Nanobody variants against the putative mRNA interferase YoeB

The target was YoeB, a putative mRNA interferase from Flavobacteriaceae, and the sequence used may represent a single domain. The binding site covered a largely helical surface and a neighbouring strand near the N-terminus.

Target sequence: MGKYFVDFEDIARKDLKNHYKSGNKATIKKIEKILLELTESPFSGEGQPEELKYNYAGYWSRKINKKDQLIYRVEEEIVTVIIVSAMGHYSDK

Starting nanobody: QLQLVESGGGLVQAGGSMRLSCAASRNPDLAYVGWHRQAPGKQRELVAKIDVDGITYADSVKGRFTISRDNTKNTVYLQMNSLKVEDTAVYYCAALDYDYPGAYWGQGTQVTVSS

In silico complex, binder last:
């Protein structure tokens, strides 16, 4: 059983549906693997987990493909990983 | 939200067979269903899955285990044949739901293979 619940902000839900509709199987499979990993291991695993800086301090990213990243935060008090978005990449410096 | 309940585990002798079931609480649009297992002191590992590419098995179970789905019962099965002591683990059902996106796990069912 995974330790963490995984939940999604509205933007992340739309992003995930868009990836599914794209039919890009490699991207979809990477997302599946990452989402399941986040229930057990929010800070290590697939997609080169990276803690973000500046305006995104306290958030994490994992690479989904060359263009897109999964952005999330871990709410330890409710033992939940919150997925914020799954399209685009962190570039705010 | 979506609930998954595993059943069918128990004690079986090496060389035997067993079928696990994973019942879903509703008829969801599932993007992924799969079986994972965790032996004592080890990390959870994928056993078998159905995803956008179809069916995939871990090398350690290929040719011995079969994953299948019964749409009329909202149930996913794992048929395990030629069981080995090394197959002893808690087996977990997992799913991803695209209608209300989330990762969902069952509570697990113990499979014990005795020599």
């Amino acid at each position: 059983m995974g330790k963490y619940f995984v939940d999604f902000e509205d933007i992340a839900r739309k992003d995930l549906k868009n990836h599914y509709k794209s039919g890009n199987k490699a991207t979809i499979k990477k997302i599946e693997k990452i989402l399941l990993e986040l229930t057990e291991s929010p800070f290590s695993g697939e997609g080169q987990p990276e803690e973000l800086k500046y305006n995104y301090a306290g958030y994490w990213s994992r690479k989904i493909n060359k263009k897109d990243q999964l952005i999330y935060r871990v709410e330890e008090e409710i033992v939940t990983v919150i997925i914020v978005s799954a399209m685009g990449h962190y570039s705010d410096k | 939200q979506l609930q998954l309940v595993e059943s069918g585990g128990g004690l079986v002798q090496a060389g035997g067979s067993m079928r696990l079931s994973c019942a879903a609480s509703r008829n969801p649009d599932l993007a992924y269903v799969g079986w994972h297992r965790q032996a004592p002191g080890k990390q959870r590992e994928l056993v078998a899955k159905i995803d956008v590419d179809g069916i995939t098995y871990a090398d350690s179970v290929k040719g011995r285990f079969t994953i299948s789905r019964d749409n009329t019962k909202n149930t996913v099965y794992l048929q395990m044949n030629s069981l080995k002591v090394e197959d002893t683990a808690v087996y977990y059902c997992a799913a991803l739901d695209y209608d209300y996106p989330g990762a969902y796990w069952g509570q697990g069912t113990q499979v014990t293979v005795s020599s």

All structures and binding effects described here are computed estimates that await experimental testing. Residues are numbered sequentially along each chain, without an antibody numbering scheme. Each variant was made from, and compared with, the best design up to that point, called the working design.

The first mutation was D53→L in CDR2, where the aspartate formed salt bridges with target K25 and K29. Computed binding went up, and the variant became the working design. The leucine lay against target K25 and I28, while binder K49 gained a salt bridge to target E32, and binder V52 and A94 reached target Y20 and L36, respectively. Nonpolar contact and these accompanying adjustments apparently outweighed the lost charge pairs.

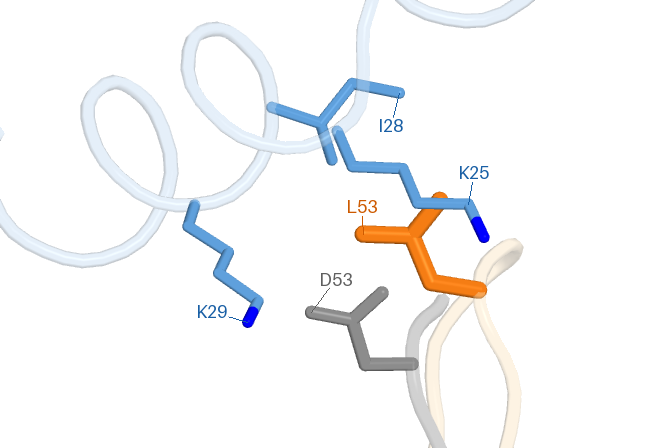
D53→L beside target K25, I28 and K29, with the old side chain in gray, the new one in orange and target residues in blue. Throughout, dashed lines are the polar contacts of just the one model drawn; the text counts only contacts that most of the models share.

G102→R replaced a CDR3 glycine that only grazed target V6 and F8. The variant scored far below the working design and was dropped. It could not be placed reliably on the target, so contacts offered no explanation.

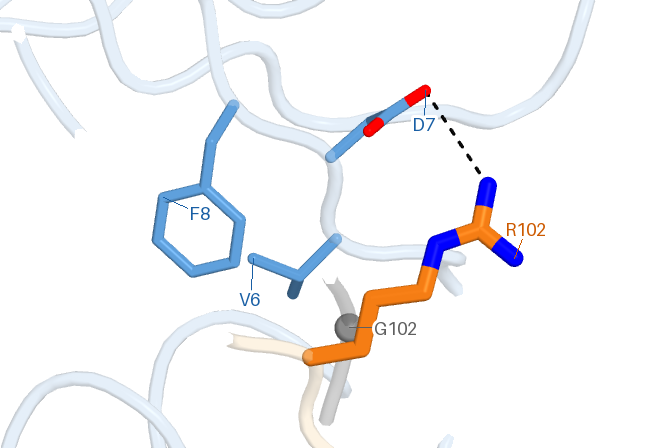
G102→R with target V6, D7 and F8.

G102→N put asparagine at the same spot beside target V6 and F8. The predicted effect was negative, and glycine stayed. Although N102 formed a backbone hydrogen bond with the main chain of target V6, binder A94 lost contact with target L36. The loop may have had to shift to accept a side chain.

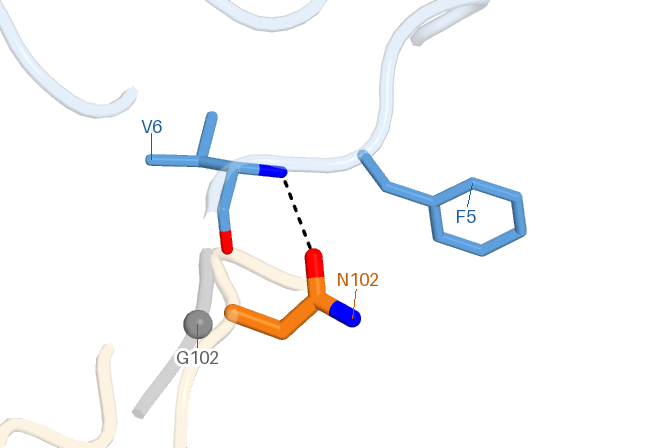
G102→N with target F5 and V6.

One variant combined L53→D with A103→P in CDR3. The leucine had touched target K25 and I28, and the alanine target V6 and L36. Computed binding was essentially unchanged, and neither mutation was kept. D53 paired with target K29, and P103 extended the alanine's contacts to target L35 and T39, but binder A94 and L96 lost target L36. Since aspartate alone had ranked below leucine, the proline may have made up the difference.

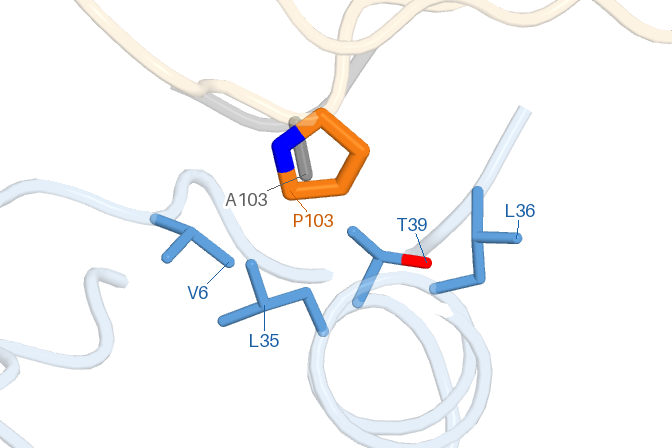
A103→P with target V6, L35, L36 and T39.

Y98→F removed the hydroxyl from a CDR3 ring set among target F8, L16, Y20 and L35. The modelled interaction got stronger, and the mutation was carried forward. F98 kept those neighbours, added target K17 and made a hydrogen bond from its backbone to target R13. This mostly nonpolar pocket probably suited a ring with no polar group to bury.

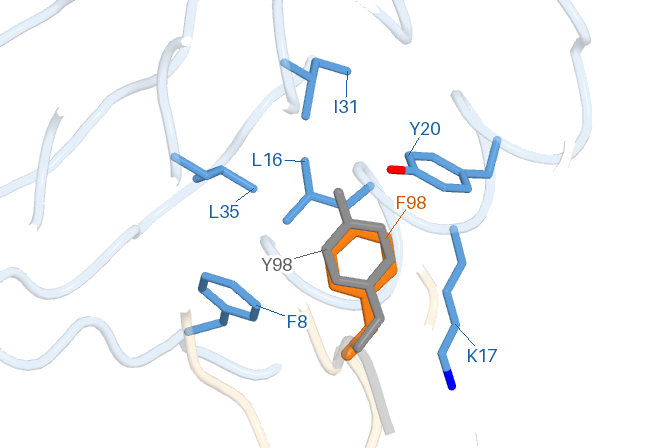
Y98→F with target F8, L16, K17, Y20, I31 and L35.

A94→T enlarged a residue at the base of CDR3 that rested on target L36. This variant ranked lower, so alanine was retained. Threonine still touched target L36, and binder W105 gained contact with target M1. The contacts did not explain the decline, though a branched, partly polar side chain may have fitted poorly there.

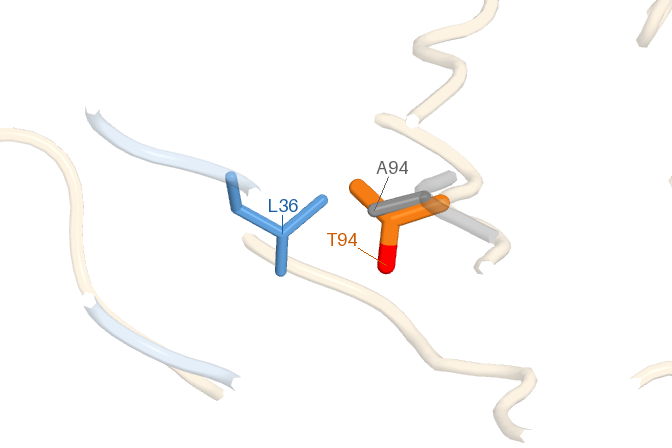
A94→T with target L36.

Y32→V in CDR1 and L96→F in CDR3 were introduced together. Both original residues lay against target E32 and L36, and the leucine also met target L35. Computed binding went down sharply, and the pair was discarded. No dependable model of the complex emerged. Removing one ring could have left a gap and adding the other could have caused crowding, but their effects could not be separated.

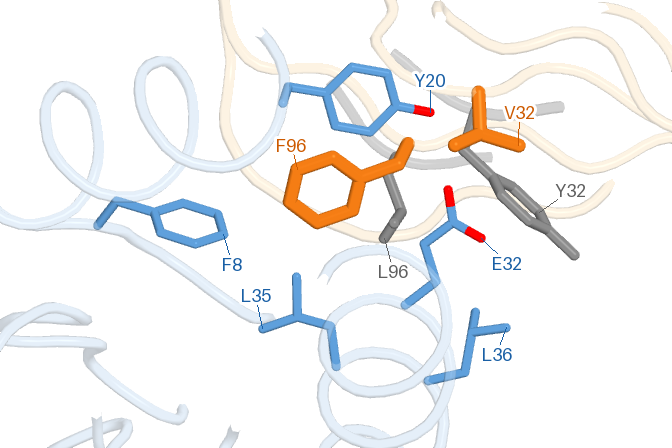
Y32→V and L96→F with target F8, Y20, E32, L35 and L36.

L53→I changed the branching of the CDR2 leucine, which by then touched target G23, K25 and I28. The variant scored about level with the working design, and leucine remained. Isoleucine retained target K25 and I28 but not G23, suggesting that either aliphatic side chain covered the important part of this patch.

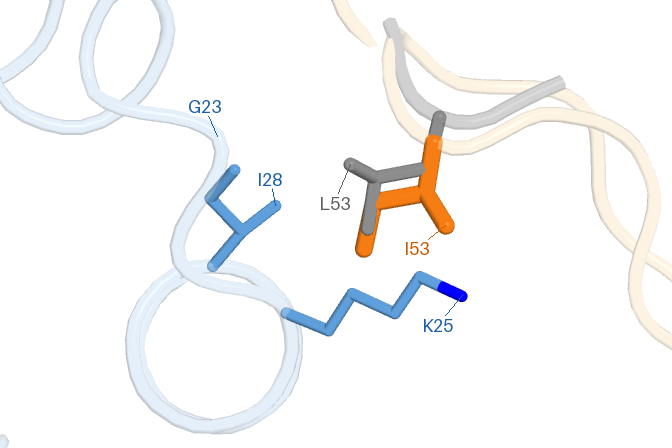
L53→I with target G23, K25 and I28.

F98→I replaced the ring that contacted target F8, L16, K17, Y20 and L35. The modelled interaction got weaker, and phenylalanine was kept. Isoleucine held on to target L16, K17 and Y20 but lost F8, L35 and the hydrogen bond to R13. Hydrophobicity alone seemed insufficient without the reach of a ring.

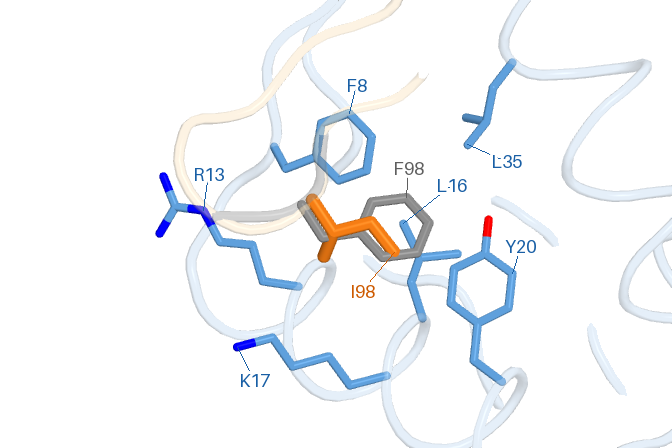
F98→I with target F8, R13, L16, K17, Y20 and L35.

L96→K placed a positive charge where the binder's leucine met target E32, L35 and L36. The predicted effect was strongly negative, and the mutation was rejected. The binding geometry was too uncertain to assign contacts. Burying a charge against the target's leucines probably cost more than pairing with its E32 could repay.

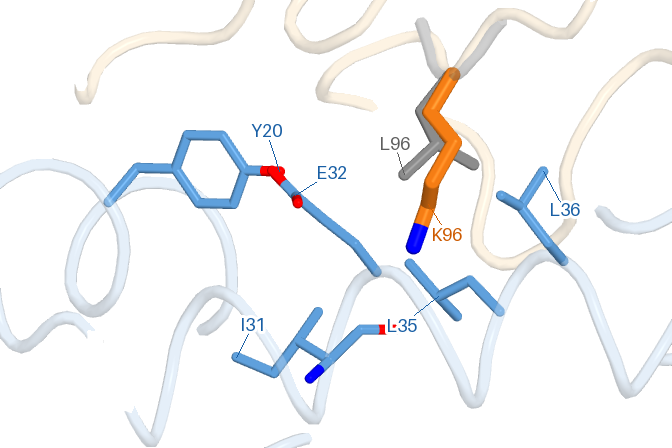
L96→K, superimposed on the earlier design's pose, with target Y20, I31, E32, L35 and L36.

G102→A added a methyl group to the glycine lying near target V6 and F8. The variant ranked far lower and was set aside. Alanine made the same marginal contacts, which left the drop unexplained. Because the larger asparagine had done less harm, backbone shape was a likelier cause than bulk: glycine readily adopts conformations that asparagine tolerates better than alanine or arginine.

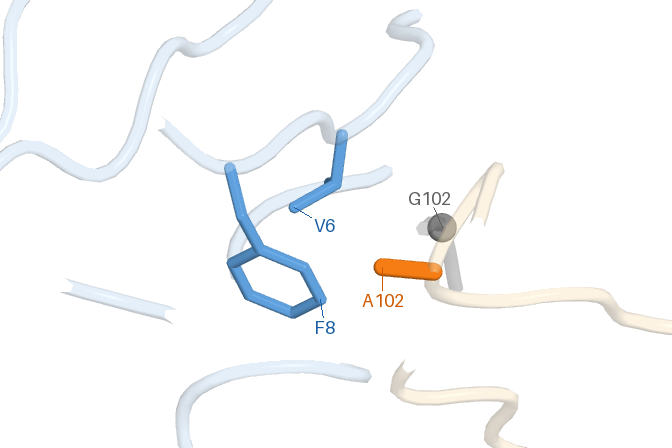
G102→A with target V6 and F8.

A31→D in CDR1 was paired with P101→G in CDR3. The alanine had rested on target Y20 and the proline on target F8. Computed binding went up substantially, and both mutations entered the working design. D31 formed a salt bridge with target K17 and a backbone hydrogen bond to target Y20, which it still touched. The backbones of binder G101 and D97 hydrogen-bonded to target R13, and that of binder A103 to the main chain of target V6. Charge pairing and a less constrained loop may both have helped, but neither mutation was tested alone.

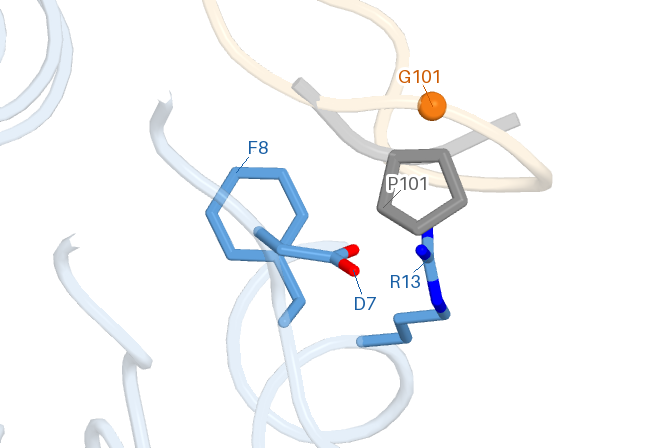
P101→G with target D7, F8 and R13.

Y100→R altered a CDR3 residue that only brushed target R13. The predicted effect was neutral, and tyrosine stayed. Arginine made equally little contact, which may explain why the nearby like charge carried no evident penalty.

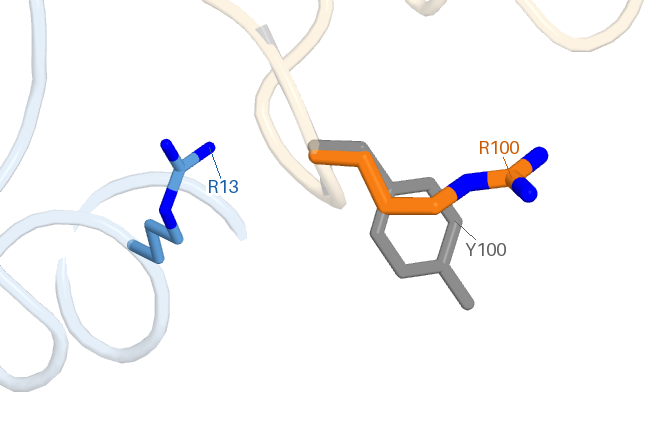
Y100→R with target R13.

D51→N neutralized a CDR2 aspartate that sat against the similarly charged target E32. Computed binding hardly moved, and the mutation was not adopted. Asparagine hydrogen-bonded to target E32 and touched target Y20, while binder D31 lost its hydrogen bond to that tyrosine. The gains and the loss may have cancelled.

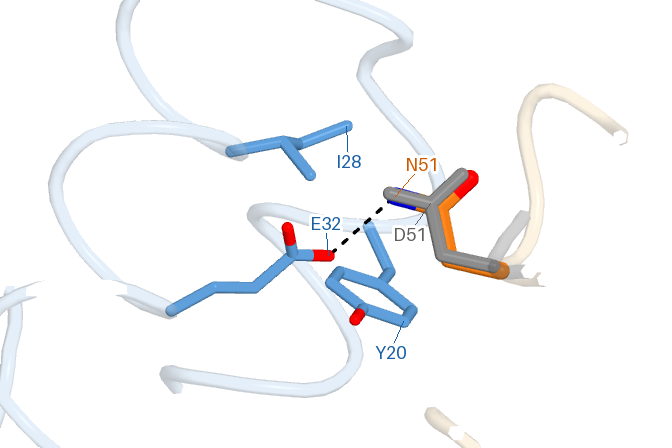
D51→N with target Y20, I28 and E32.

L53→Y brought an aromatic ring to the patch where leucine met target G23, K25 and I28. It scored below the working design, which kept leucine. Tyrosine hydrogen-bonded to the backbone of target Y20 and G23 and still touched I28, but it left K25, and binder D31 lost its hydrogen bond to target Y20. The larger side chain may have disturbed the local fit.

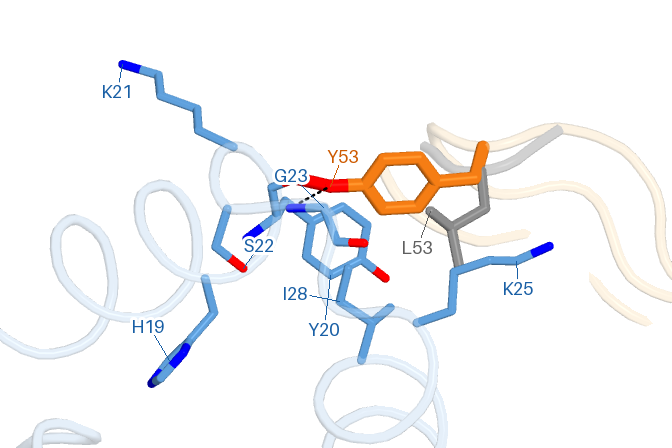
L53→Y with nearby target residues, including Y20, G23, K25 and I28.

D31→K reversed the charge of the residue that paired with target K17 and hydrogen-bonded to target Y20. The modelled interaction became weaker, and aspartate was retained. Lysine still touched target Y20 but made neither polar interaction. Binder L53 also lost target G23, and binder W105 lost its hydrogen bond to the backbone of target L36. Exchanging attraction to target K17 for repulsion was the likely cause.

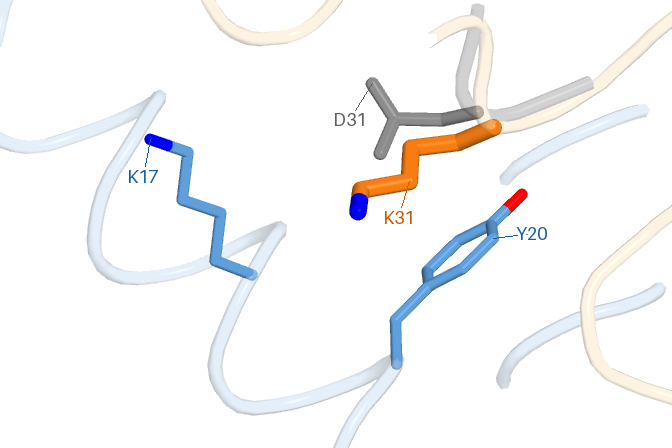
D31→K with target K17 and Y20.

Y100→D and A103→V were combined in CDR3. The tyrosine had scarcely reached target R13, whereas the alanine lay against target V6 and shared a main-chain hydrogen bond with it. The variant ranked about the same, and neither mutation was kept. D100 remained peripheral, while V103 preserved the interactions with target V6 and added target L35, L36 and T39. Losses elsewhere may have offset this: binder Q1 and A94 parted from target F5 and L36, respectively, and binder D31 lost its hydrogen bond to target Y20.

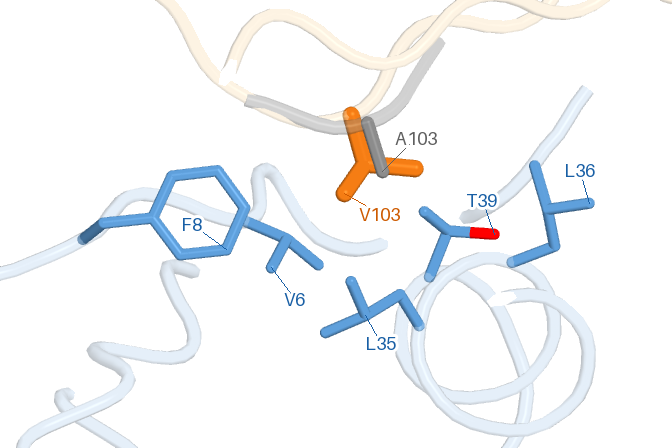
A103→V with target V6, F8, L35, L36 and T39.

The best design overall carried A31→D, D53→L, Y98→F and P101→G, and its predicted binding ranked far above that of the starting nanobody.

Final sequence: QLQLVESGGGLVQAGGSMRLSCAASRNPDLDYVGWHRQAPGKQRELVAKIDVLGITYADSVKGRFTISRDNTKNTVYLQMNSLKVEDTAVYYCAALDFDYGGAYWGQGTQVTVSS

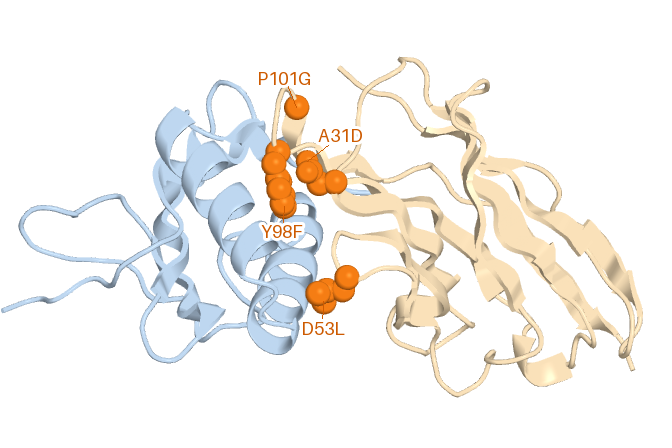
The final complex, with the target in pale blue, the binder in pale orange and side chains that differ from the start as orange spheres.

Taken together, the predictions favored a nonpolar core built around CDR3. This meant phenylalanine at binder position 98, reaching target F8, L16, Y20 and L35, with leucine at 96 and a small alanine at 94 against target L36. Binder Y32 and W105 also covered that leucine, although neither was varied alone. At position 53, a medium-sized aliphatic side chain best suited target K25 and I28.

Around this core, the favored design paired binder D31 and D99 with target K17, binder K49 with target E32, and binder R44 with target E40. It had glycine at 102 and, in combination with D31, at 101, and its CDR3 backbone hydrogen-bonded to target R13 and V6. Binder positions 51, 100 and 103 accepted the changes tried, though 103 was altered only alongside other mutations. The predictions disfavored every replacement tested for binder G102, lysine at 31 or 96, threonine at 94, tyrosine or isoleucine at 98, aspartate or tyrosine at 53, and the combination of Y32→V with L96→F.